Target, a bacterial DUF1905 domain-containing protein: MFVFDAELWIWDARRMDTWTFVTLPGDVSDEIRDLATPGAGFGSVKVRAGVGSSRWSTSVFPDKASGCYVLPVKAAIRKKEGVGPGDMIEVTVEVV

Starting antibody Fv (heavy chain H:, light chain L:, each numbered sequentially; target residues carry no prefix): VH: QITLKESGPTLVKPTQTLTLTCTVSGFDLTGFNAHWIRQPPGKALEWLGVISFYGGTHYNAAFMSRLTITKDNSKNQVVLTMNNMDPVDTATYYCARADIADFAFDYWGQGTLVTVSS VL: DIQMTQSPSSLSASVGDRVTITCKASQDTYDFLAWYQQKPGKAPKLLIYDAGERATGVPDRFSGSGYGTDFTFTISSLQPEDIATYFCQQAFLDPYTFGQGTKLEIK

Structure prediction before any mutation:
């Protein structure tokens, strides 16, 4: 299980389907890359994610520009936890 | 208002190449993953492969030697190409989308029946 | 590949009945499990994702539960429009595999 602080950010606010993410730290990303199960998704890694009281199953995706993984944080989770873009949040990630 | 629609030939001869086009509306292909799934008559659905929101592809190992998925985000199109068709490939072919975080398919096209017969 | 086995294969029930369908995976899928409804000649419709989360616009009579290998789908009060075939699908490992379906009829 990995625990880290990360800033919520918007991928592209001009787009019809806008996504909000956190970027996993480089060292966490390197460890997850080593743990990745072959054949589990298309370059993504399946995880249990946590923010505040919320826990859910999702995936982290490689971001070529940073060399890190990014974790999408769904609108329902952000609403429940009262967080939004620009906020620093504590995130938990467990590779499954 | 979100739609996906498969188009292409409905009859293909054995050994020929199938090309199907999925045209999408009401969402941006750069924000979702696009999948191809088929259903042989009276049988379970079979996942064929995906093209991700960022352009990466991944295929079911059973089909990967003869399967290609491409997309053109500006045309709202996802294209399936499947080589060396055989009568066992007769099925209804669907395109479907999934949220980038999920592998459940929240919107499907109506499907197109492709018959492979000499 | 993860094998998904549904039971029963077919089922007949009366309007207002509670209907339960089960799905068993050949290996752990955690909660990466979806349920679909498919009516004749139509594409599947997503009802449940993440084992127990209802998709947008799905009536609350539809529910799912389970974790790991054993999953349950329930219709709390069967309606005439619920005549369909229902499928589970694991979303943990590719190839993403589907159950063979449960055909639900109204008697």

All structures and binding outcomes described here were predicted by computation, not measured.

Trial 1 examined binding for H:phenylalanine 53 to tryptophan with H:phenylalanine 103 to glutamine, and the result was a predicted gain over the starting design. H:Trp53 kept the old ring's contacts with Trp11 and Phe61. H:Gln103 traded packing against Phe42 and Lys46 for a hydrogen bond to the Ser57 backbone, and the H:Ala101 backbone gained one to Ser59. A polar side chain may suit this target strand, although neither swap was isolated. The variant became the parent sequence, the base for further swaps.

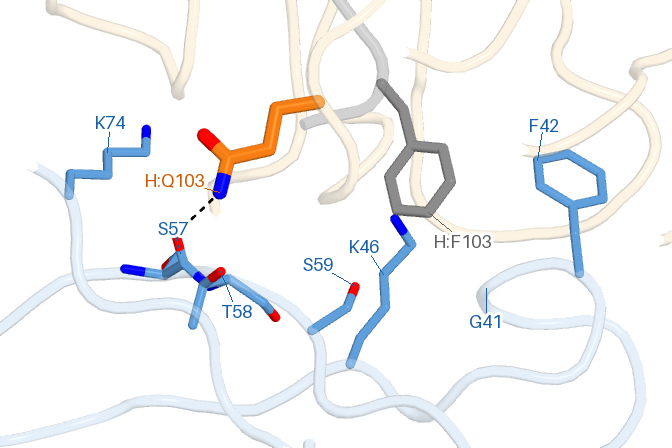
H:phenylalanine 103 to glutamine near Phe42, Lys46 and Ser57, with the old side chain gray, the new one orange and target residues blue. Throughout, dashed lines are the polar contacts of just the one model drawn; the text counts only contacts that most of the models share.

In trial 2, introducing H:alanine 101 to glutamate and L:phenylalanine 92 to arginine increased predicted affinity. Where alanine had offered only a backbone bond, H:Glu101 in CDR-H3 formed a salt bridge with Lys74, hydrogen-bonded to Thr58 and lay against Trp19. L:Arg92 kept contact with Val96 but gave up packing against Ala40 and Lys46. Charge pairing with Lys74 plausibly contributed, and both swaps were carried forward.

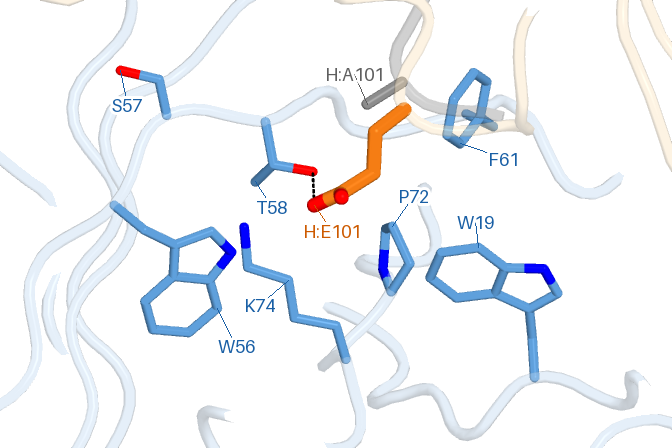
H:alanine 101 to glutamate beside Trp19, Thr58 and Lys74.

In trial 3, L:phenylalanine 32 to tryptophan with L:tyrosine 96 to proline compromised predicted affinity. L:Trp32 retained Lys46, Ser57 and Val96 and added Val47, but L:Pro96 lost the tyrosine's hydrogen bond and packing with Lys46. H:Tyr54 also lost its bonds to the target backbone. These losses may have outweighed the added contact, and neither swap was kept.

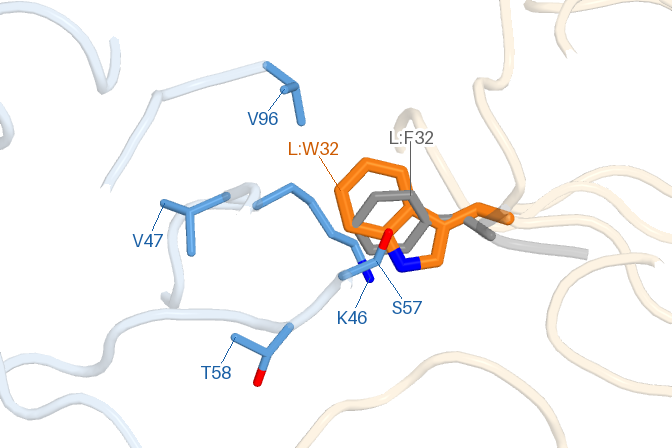
L:phenylalanine 32 to tryptophan beside Lys46, Val47, Ser57 and Val96.

Trial 4 assessed L:phenylalanine 32 to arginine, and the computed verdict was strongly detrimental. The CDR-L1 ring had rested against Lys46, Ser57 and Val96, whereas the variant could not be placed reliably on the target. Arginine probably suited the site poorly because it replaced a flat, nonpolar surface with a positive charge beside Lys46. The parent sequence stood.

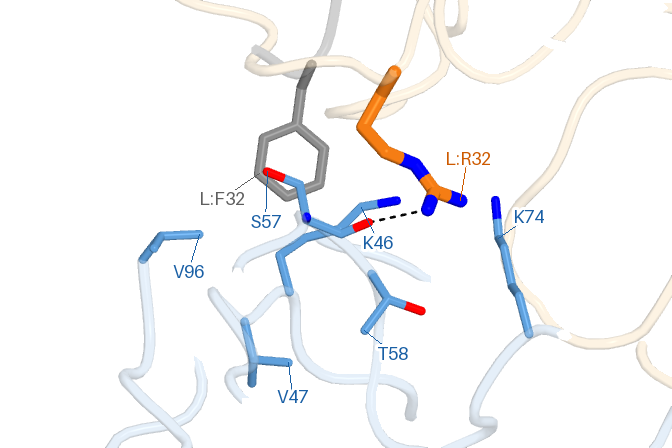
L:phenylalanine 32 to arginine with Lys46, Ser57 and Val96.

Against the parent sequence, trial 5's H:threonine 30 to isoleucine, H:glycine 31 to serine, L:tyrosine 30 to proline and L:aspartate 94 to glutamate were predicted to give a much poorer binder. H:Ile30 exchanged a hydrogen bond to Arg15 for packing against Trp11 and Arg15, and H:Ser31 reached Asp17 and Trp19. L:Pro30 kept Val96 but lost Arg48, while L:Glu94, like the aspartate, made no lasting contact. Proline may have constrained CDR-L1 unfavorably, but the cause was not isolated. The set was discarded.

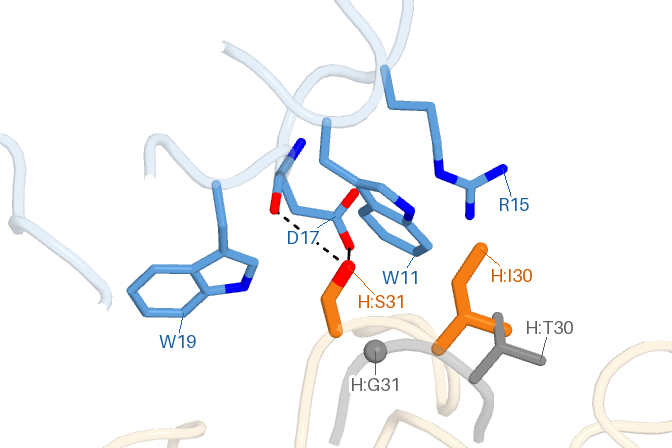
H:glycine 31 to serine and H:threonine 30 to isoleucine near Trp11, Arg15, Asp17 and Trp19.

Trial 6 examined H:valine 50 to isoleucine, H:aspartate 99 to asparagine, H:glutamate 101 to aspartate and L:aspartate 94 to proline, and the result was a loss in predicted binding. H:Ile50 lost contact with Phe42, and H:Asn99 with Trp19. H:Asp101 preserved the Lys74 salt bridge but no longer touched Trp19 or hydrogen-bonded to Thr58, perhaps because it was too short. L:Pro94 had no stable target contact, as before. None was retained.

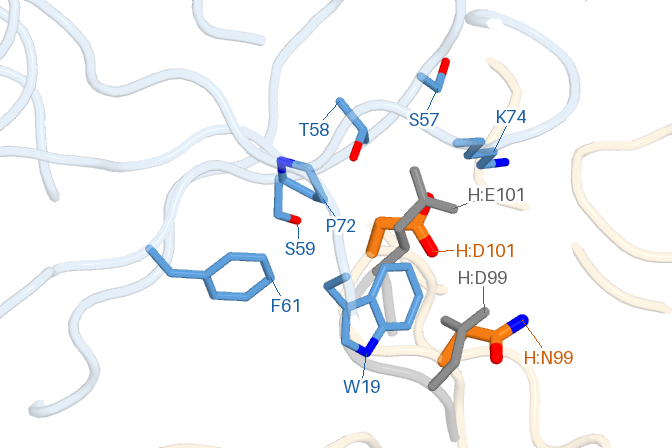
H:glutamate 101 to aspartate and H:aspartate 99 to asparagine near Trp19, Thr58 and Lys74.

In trial 7, introducing H:tryptophan 53 to isoleucine and L:aspartate 31 to tyrosine sharply decreased predicted affinity. H:Ile53 lost Trp11 and Phe61. L:Asp31 had formed a salt bridge with Arg48 and a hydrogen bond with Ser57, whereas L:Tyr31 met Phe21 and Phe61 in a different binding orientation. Removing anchors from both chains probably undid the original arrangement, and the parent sequence was kept.

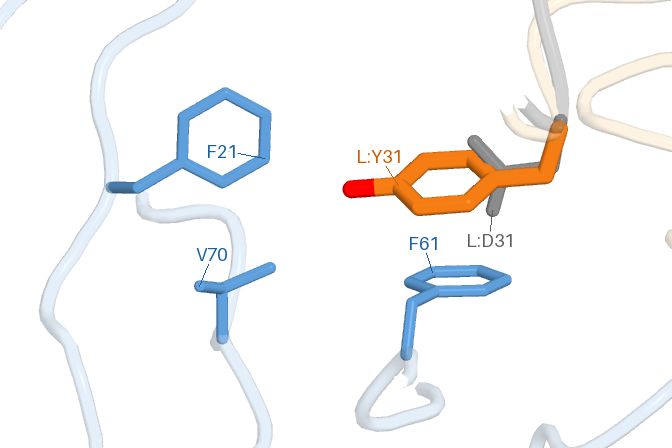
L:aspartate 31 to tyrosine, shown as an overlay with Phe21, Phe61 and Val70.

In trial 8, L:aspartate 31 to leucine with L:aspartate 94 to tyrosine severely compromised predicted affinity and was dropped. No dependable complex emerged. Leucine resembles aspartate in shape but cannot make its polar bonds to Arg48 and Ser57. Since L:Asp94 had made no lasting contact, losing L:Asp31 was the likelier cause.

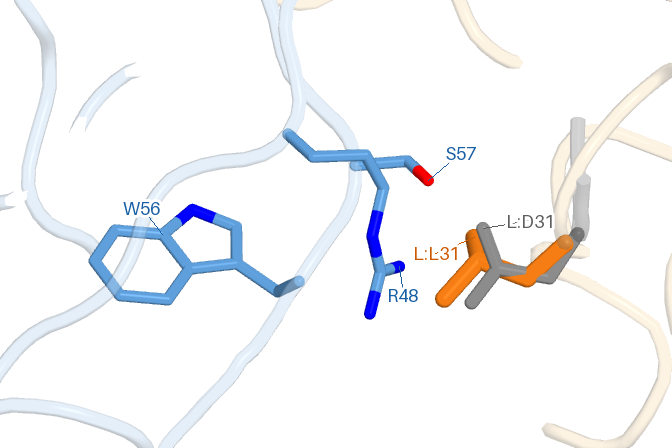
L:aspartate 31 to leucine, shown as an overlay with Arg48, Trp56 and Ser57.

Trial 9 assessed H:serine 52 to methionine, H:isoleucine 100 to tyrosine, L:tyrosine 30 to histidine and L:aspartate 31 to alanine, and the computed verdict was strongly detrimental. In the parent sequence, H:Ser52 touched Phe42, H:Ile100 sat among Trp19, Phe21 and Pro72, and both light-chain residues engaged Arg48. The variant's placement was uncertain, so crowding by larger side chains and loss of the salt bridge remained only possible explanations. It was not pursued.

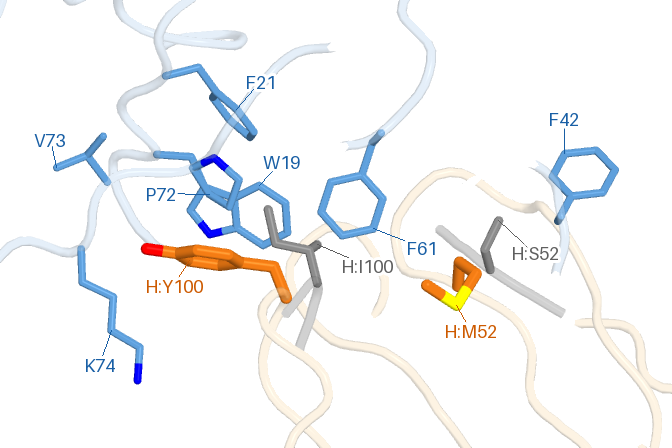
H:isoleucine 100 to tyrosine and H:serine 52 to methionine with Trp19, Phe21, Phe42 and Pro72.

Against the parent sequence, trial 10's H:valine 50 to tyrosine and L:alanine 91 to serine were predicted to leave binding about the same. H:Tyr50 replaced packing against Phe42 with a hydrogen bond to Ser44, while H:Tyr54 lost its bond to the Phe42 backbone, changes that may have cancelled out. L:Ser91 bonded to Lys46 through its backbone, as alanine had. Neither swap was adopted.

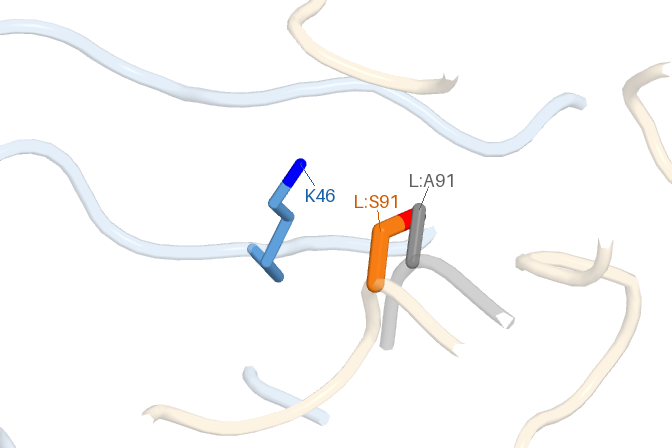
L:alanine 91 to serine beside Lys46.

Trial 11 examined H:isoleucine 100 to leucine with L:aspartate 31 to proline, and the result was a large loss in predicted binding. The model settled on no reliable arrangement. Leucine kept the nonpolar character suited to Trp19, Phe21 and Pro72, whereas proline removed the charge facing Arg48. This again implicated L:Asp31 without clearing the leucine, and both swaps were dropped.

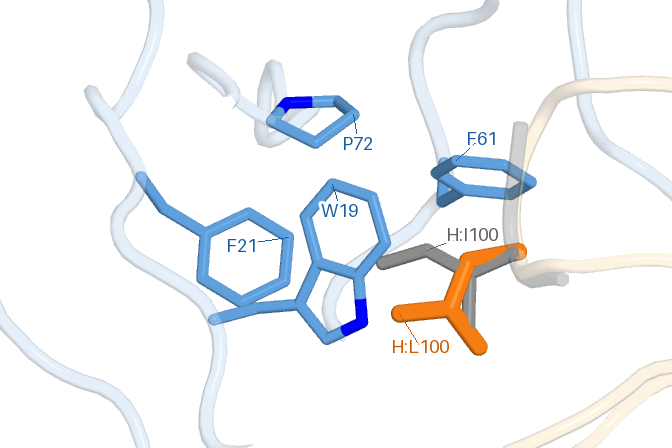
H:isoleucine 100 to leucine, shown as an overlay with Trp19, Phe21, Phe61 and Pro72.

In trial 12, introducing H:aspartate 102 to glutamate decreased predicted affinity. The charge and the backbone hydrogen bond to Lys46 survived. Elsewhere, CDR-H1 gained contacts with Arg15 and Asp17, and L:Arg92 lost Val96. These changes did not clearly explain the result. Aspartate was retained.

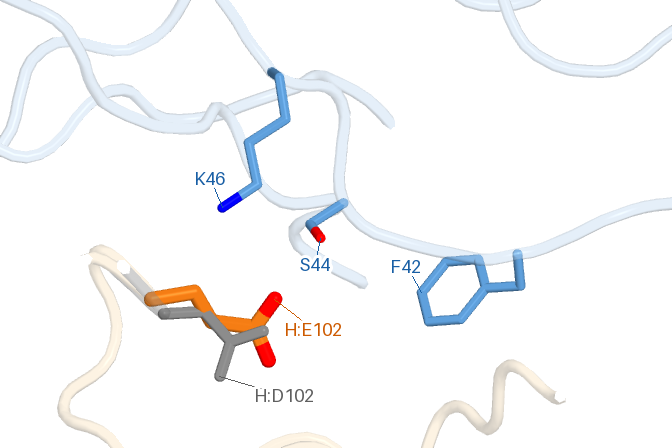
H:aspartate 102 to glutamate near Phe42, Ser44 and Lys46.

In trial 13, H:aspartate 102 to phenylalanine with L:tyrosine 30 to threonine greatly compromised predicted affinity, leaving the parent sequence in place. The swaps removed an acid near Lys46 and a ring that had lain against Arg48 and Val96. Either could have mattered, and the modelled complex was too uncertain to show what replaced these contacts.

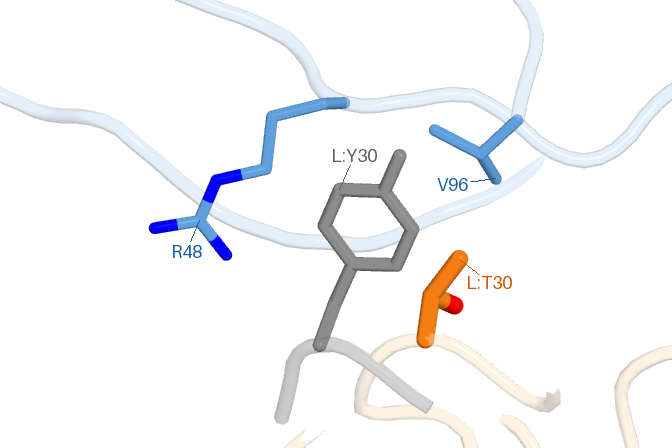
L:tyrosine 30 to threonine with Arg48 and Val96.

Trial 14 assessed H:threonine 30 to arginine, H:aspartate 99 to asparagine, L:phenylalanine 32 to tryptophan and L:alanine 91 to serine, and the computed verdict was beneficial. L:Trp32 added Thr58 to the old ring's contacts, H:Asn99 stayed against Trp19, and L:Ser91 kept the backbone bond to Lys46. H:Arg30 gave up the hydrogen bond to Arg15 and only grazed Trp11. Elsewhere, H:Gly31 and H:Phe32 engaged Trp19 and H:Trp53 reached Phe21, although H:Glu101 and H:Asp102 lost contacts with Thr58 and Lys46, respectively. Broader aromatic packing may explain the gain, but no single swap could be credited. All four entered the parent sequence, including three that had brought no gain in other combinations.

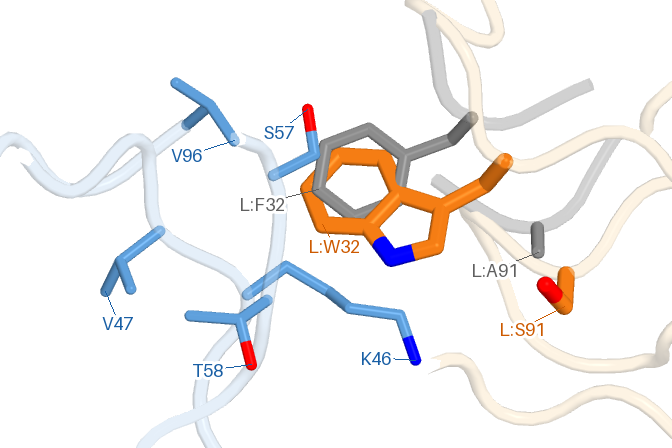
L:phenylalanine 32 to tryptophan and L:alanine 91 to serine near Lys46, Ser57, Thr58 and Val96.

Against this parent sequence, trial 15's H:glycine 31 to aspartate and L:threonine 29 to valine were predicted to give a poorer binder. H:Asp31 kept the backbone bond to Trp19 and gained a salt bridge with Arg15, but it approached the like-charged Asp17, and H:Phe32 lost Trp19. L:Val29, like the threonine, made no stable contact. A side chain in place of glycine may have disturbed neighboring packing. Neither swap was kept.

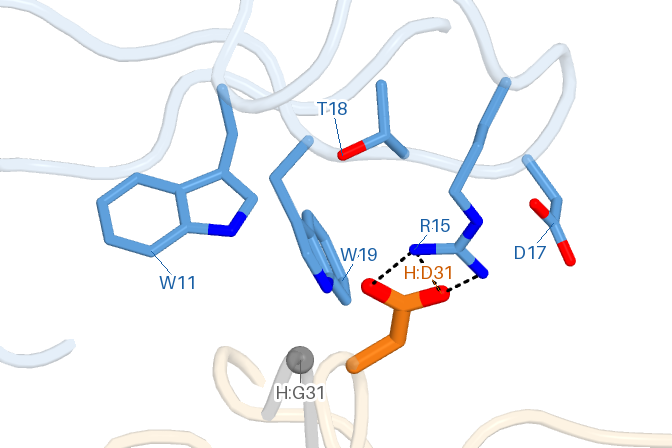
H:glycine 31 to aspartate near Arg15, Asp17 and Trp19.

Trial 16 examined H:tyrosine 54 to valine, and the result was a gain in predicted binding. The CDR-H2 tyrosine had touched Phe42, Phe61 and Pro62 and hydrogen-bonded to the Ser44 backbone, whereas valine touched only Pro62. The contacts therefore did not explain the gain, though a compact side chain may have fitted more easily. H:Val54 joined the parent sequence.

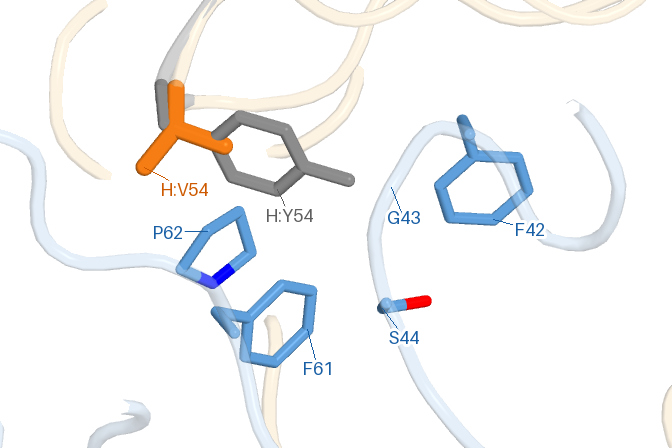
H:tyrosine 54 to valine beside Phe42, Ser44, Phe61 and Pro62.

In trial 17, introducing H:glycine 31 to aspartate and H:alanine 98 to leucine sharply decreased predicted affinity. H:Asp31 added a hydrogen bond to Trp11 and a salt bridge with Arg15, but H:Val54 lost Pro62, and H:Glu101 lost its contacts with Thr58 and Pro72. H:Leu98, like alanine, made no lasting target contact, so any effect of its bulk was probably indirect, through the shape of CDR-H3. The pair was discarded.

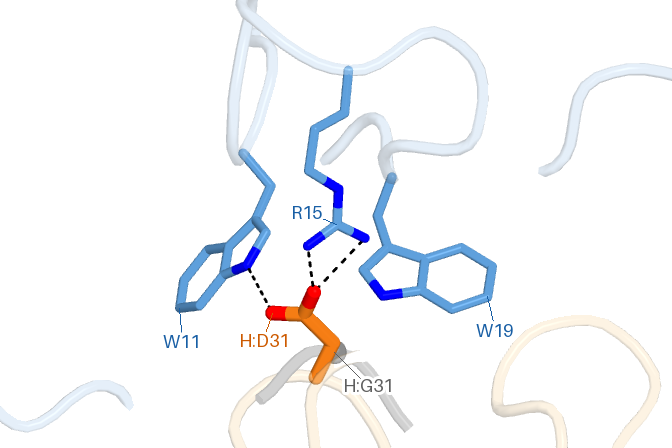
H:glycine 31 to aspartate with Trp11, Arg15 and Trp19.

In trial 18, H:glycine 31 to aspartate with L:tyrosine 30 to arginine severely compromised predicted affinity. H:Asp31 gained bonds to Arg15 and Thr18, but L:Arg30 lost Arg48 and only brushed Val96. The binder shifted, separating H:Phe32 from Trp19, H:Ser52 from Phe42 and H:Val54 from Pro62. The new polar bonds apparently did not compensate for lost packing, and the parent sequence stood.

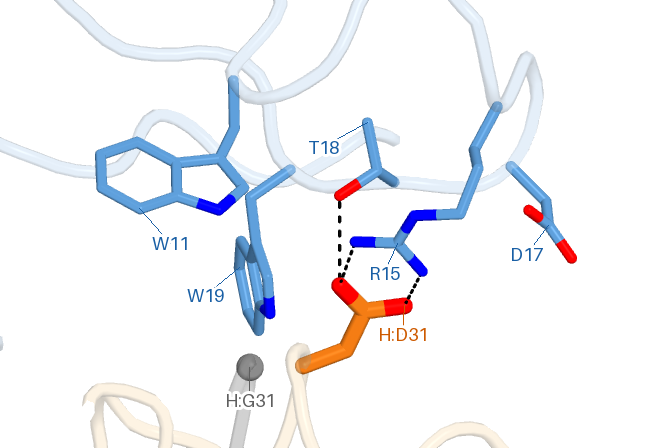
H:glycine 31 to aspartate near Arg15, Asp17, Thr18 and Trp19.

The best design overall came from trial 16: VH: QITLKESGPTLVKPTQTLTLTCTVSGFDLRGFNAHWIRQPPGKALEWLGVISWVGGTHYNAAFMSRLTITKDNSKNQVVLTMNNMDPVDTATYYCARANIEDQAFDYWGQGTLVTVSS VL: DIQMTQSPSSLSASVGDRVTITCKASQDTYDWLAWYQQKPGKAPKLLIYDAGERATGVPDRFSGSGYGTDFTFTISSLQPEDIATYFCQQSRLDPYTFGQGTKLEIK

It combined the swaps of trials 1, 2, 14 and 16 and was predicted to bind far better than the starting design, with moderate confidence in the modelled interface.

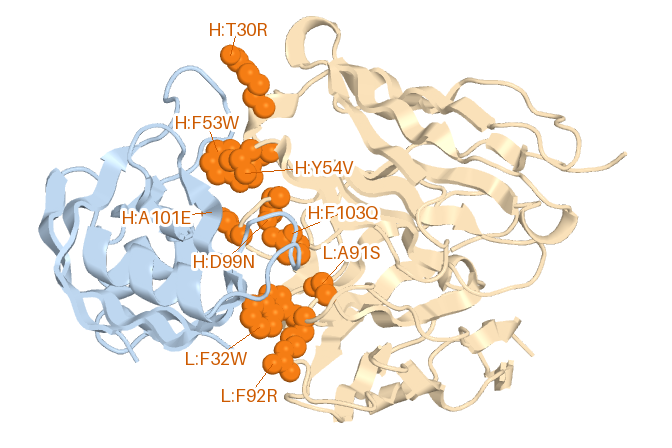
The final complex, with the target pale blue, the binder pale orange and side chains that differ from the start as orange spheres.

Overall, the predictions favored nonpolar packing on the target's aromatic surface: H:Trp53 against Trp11, Phe21 and Phe61, H:Ile100 among Trp19, Phe21, Phe61 and Pro72, H:Phe32 on Trp19, and a compact H:Val54 at Pro62. They favored acids near the basic residues, with L:Asp31 at Arg48 and H:Glu101 and L:Asp50 at Lys74. Aromatic rings suited CDR-L1, where L:Tyr30 covered Arg48 and Val96 and L:Trp32 covered Lys46, Ser57, Thr58 and Val96, while the L:Ser91 and L:Arg92 backbones bonded to Lys46.

Single swaps argued against arginine in place of the ring at L:32 and against lengthening H:Asp102. Every variant that replaced L:Asp31, L:Tyr30 or H:Gly31 was also predicted to bind worse, although each carried other swaps. The predictions thus favored preserving those residues, even where a replacement offered a new salt bridge.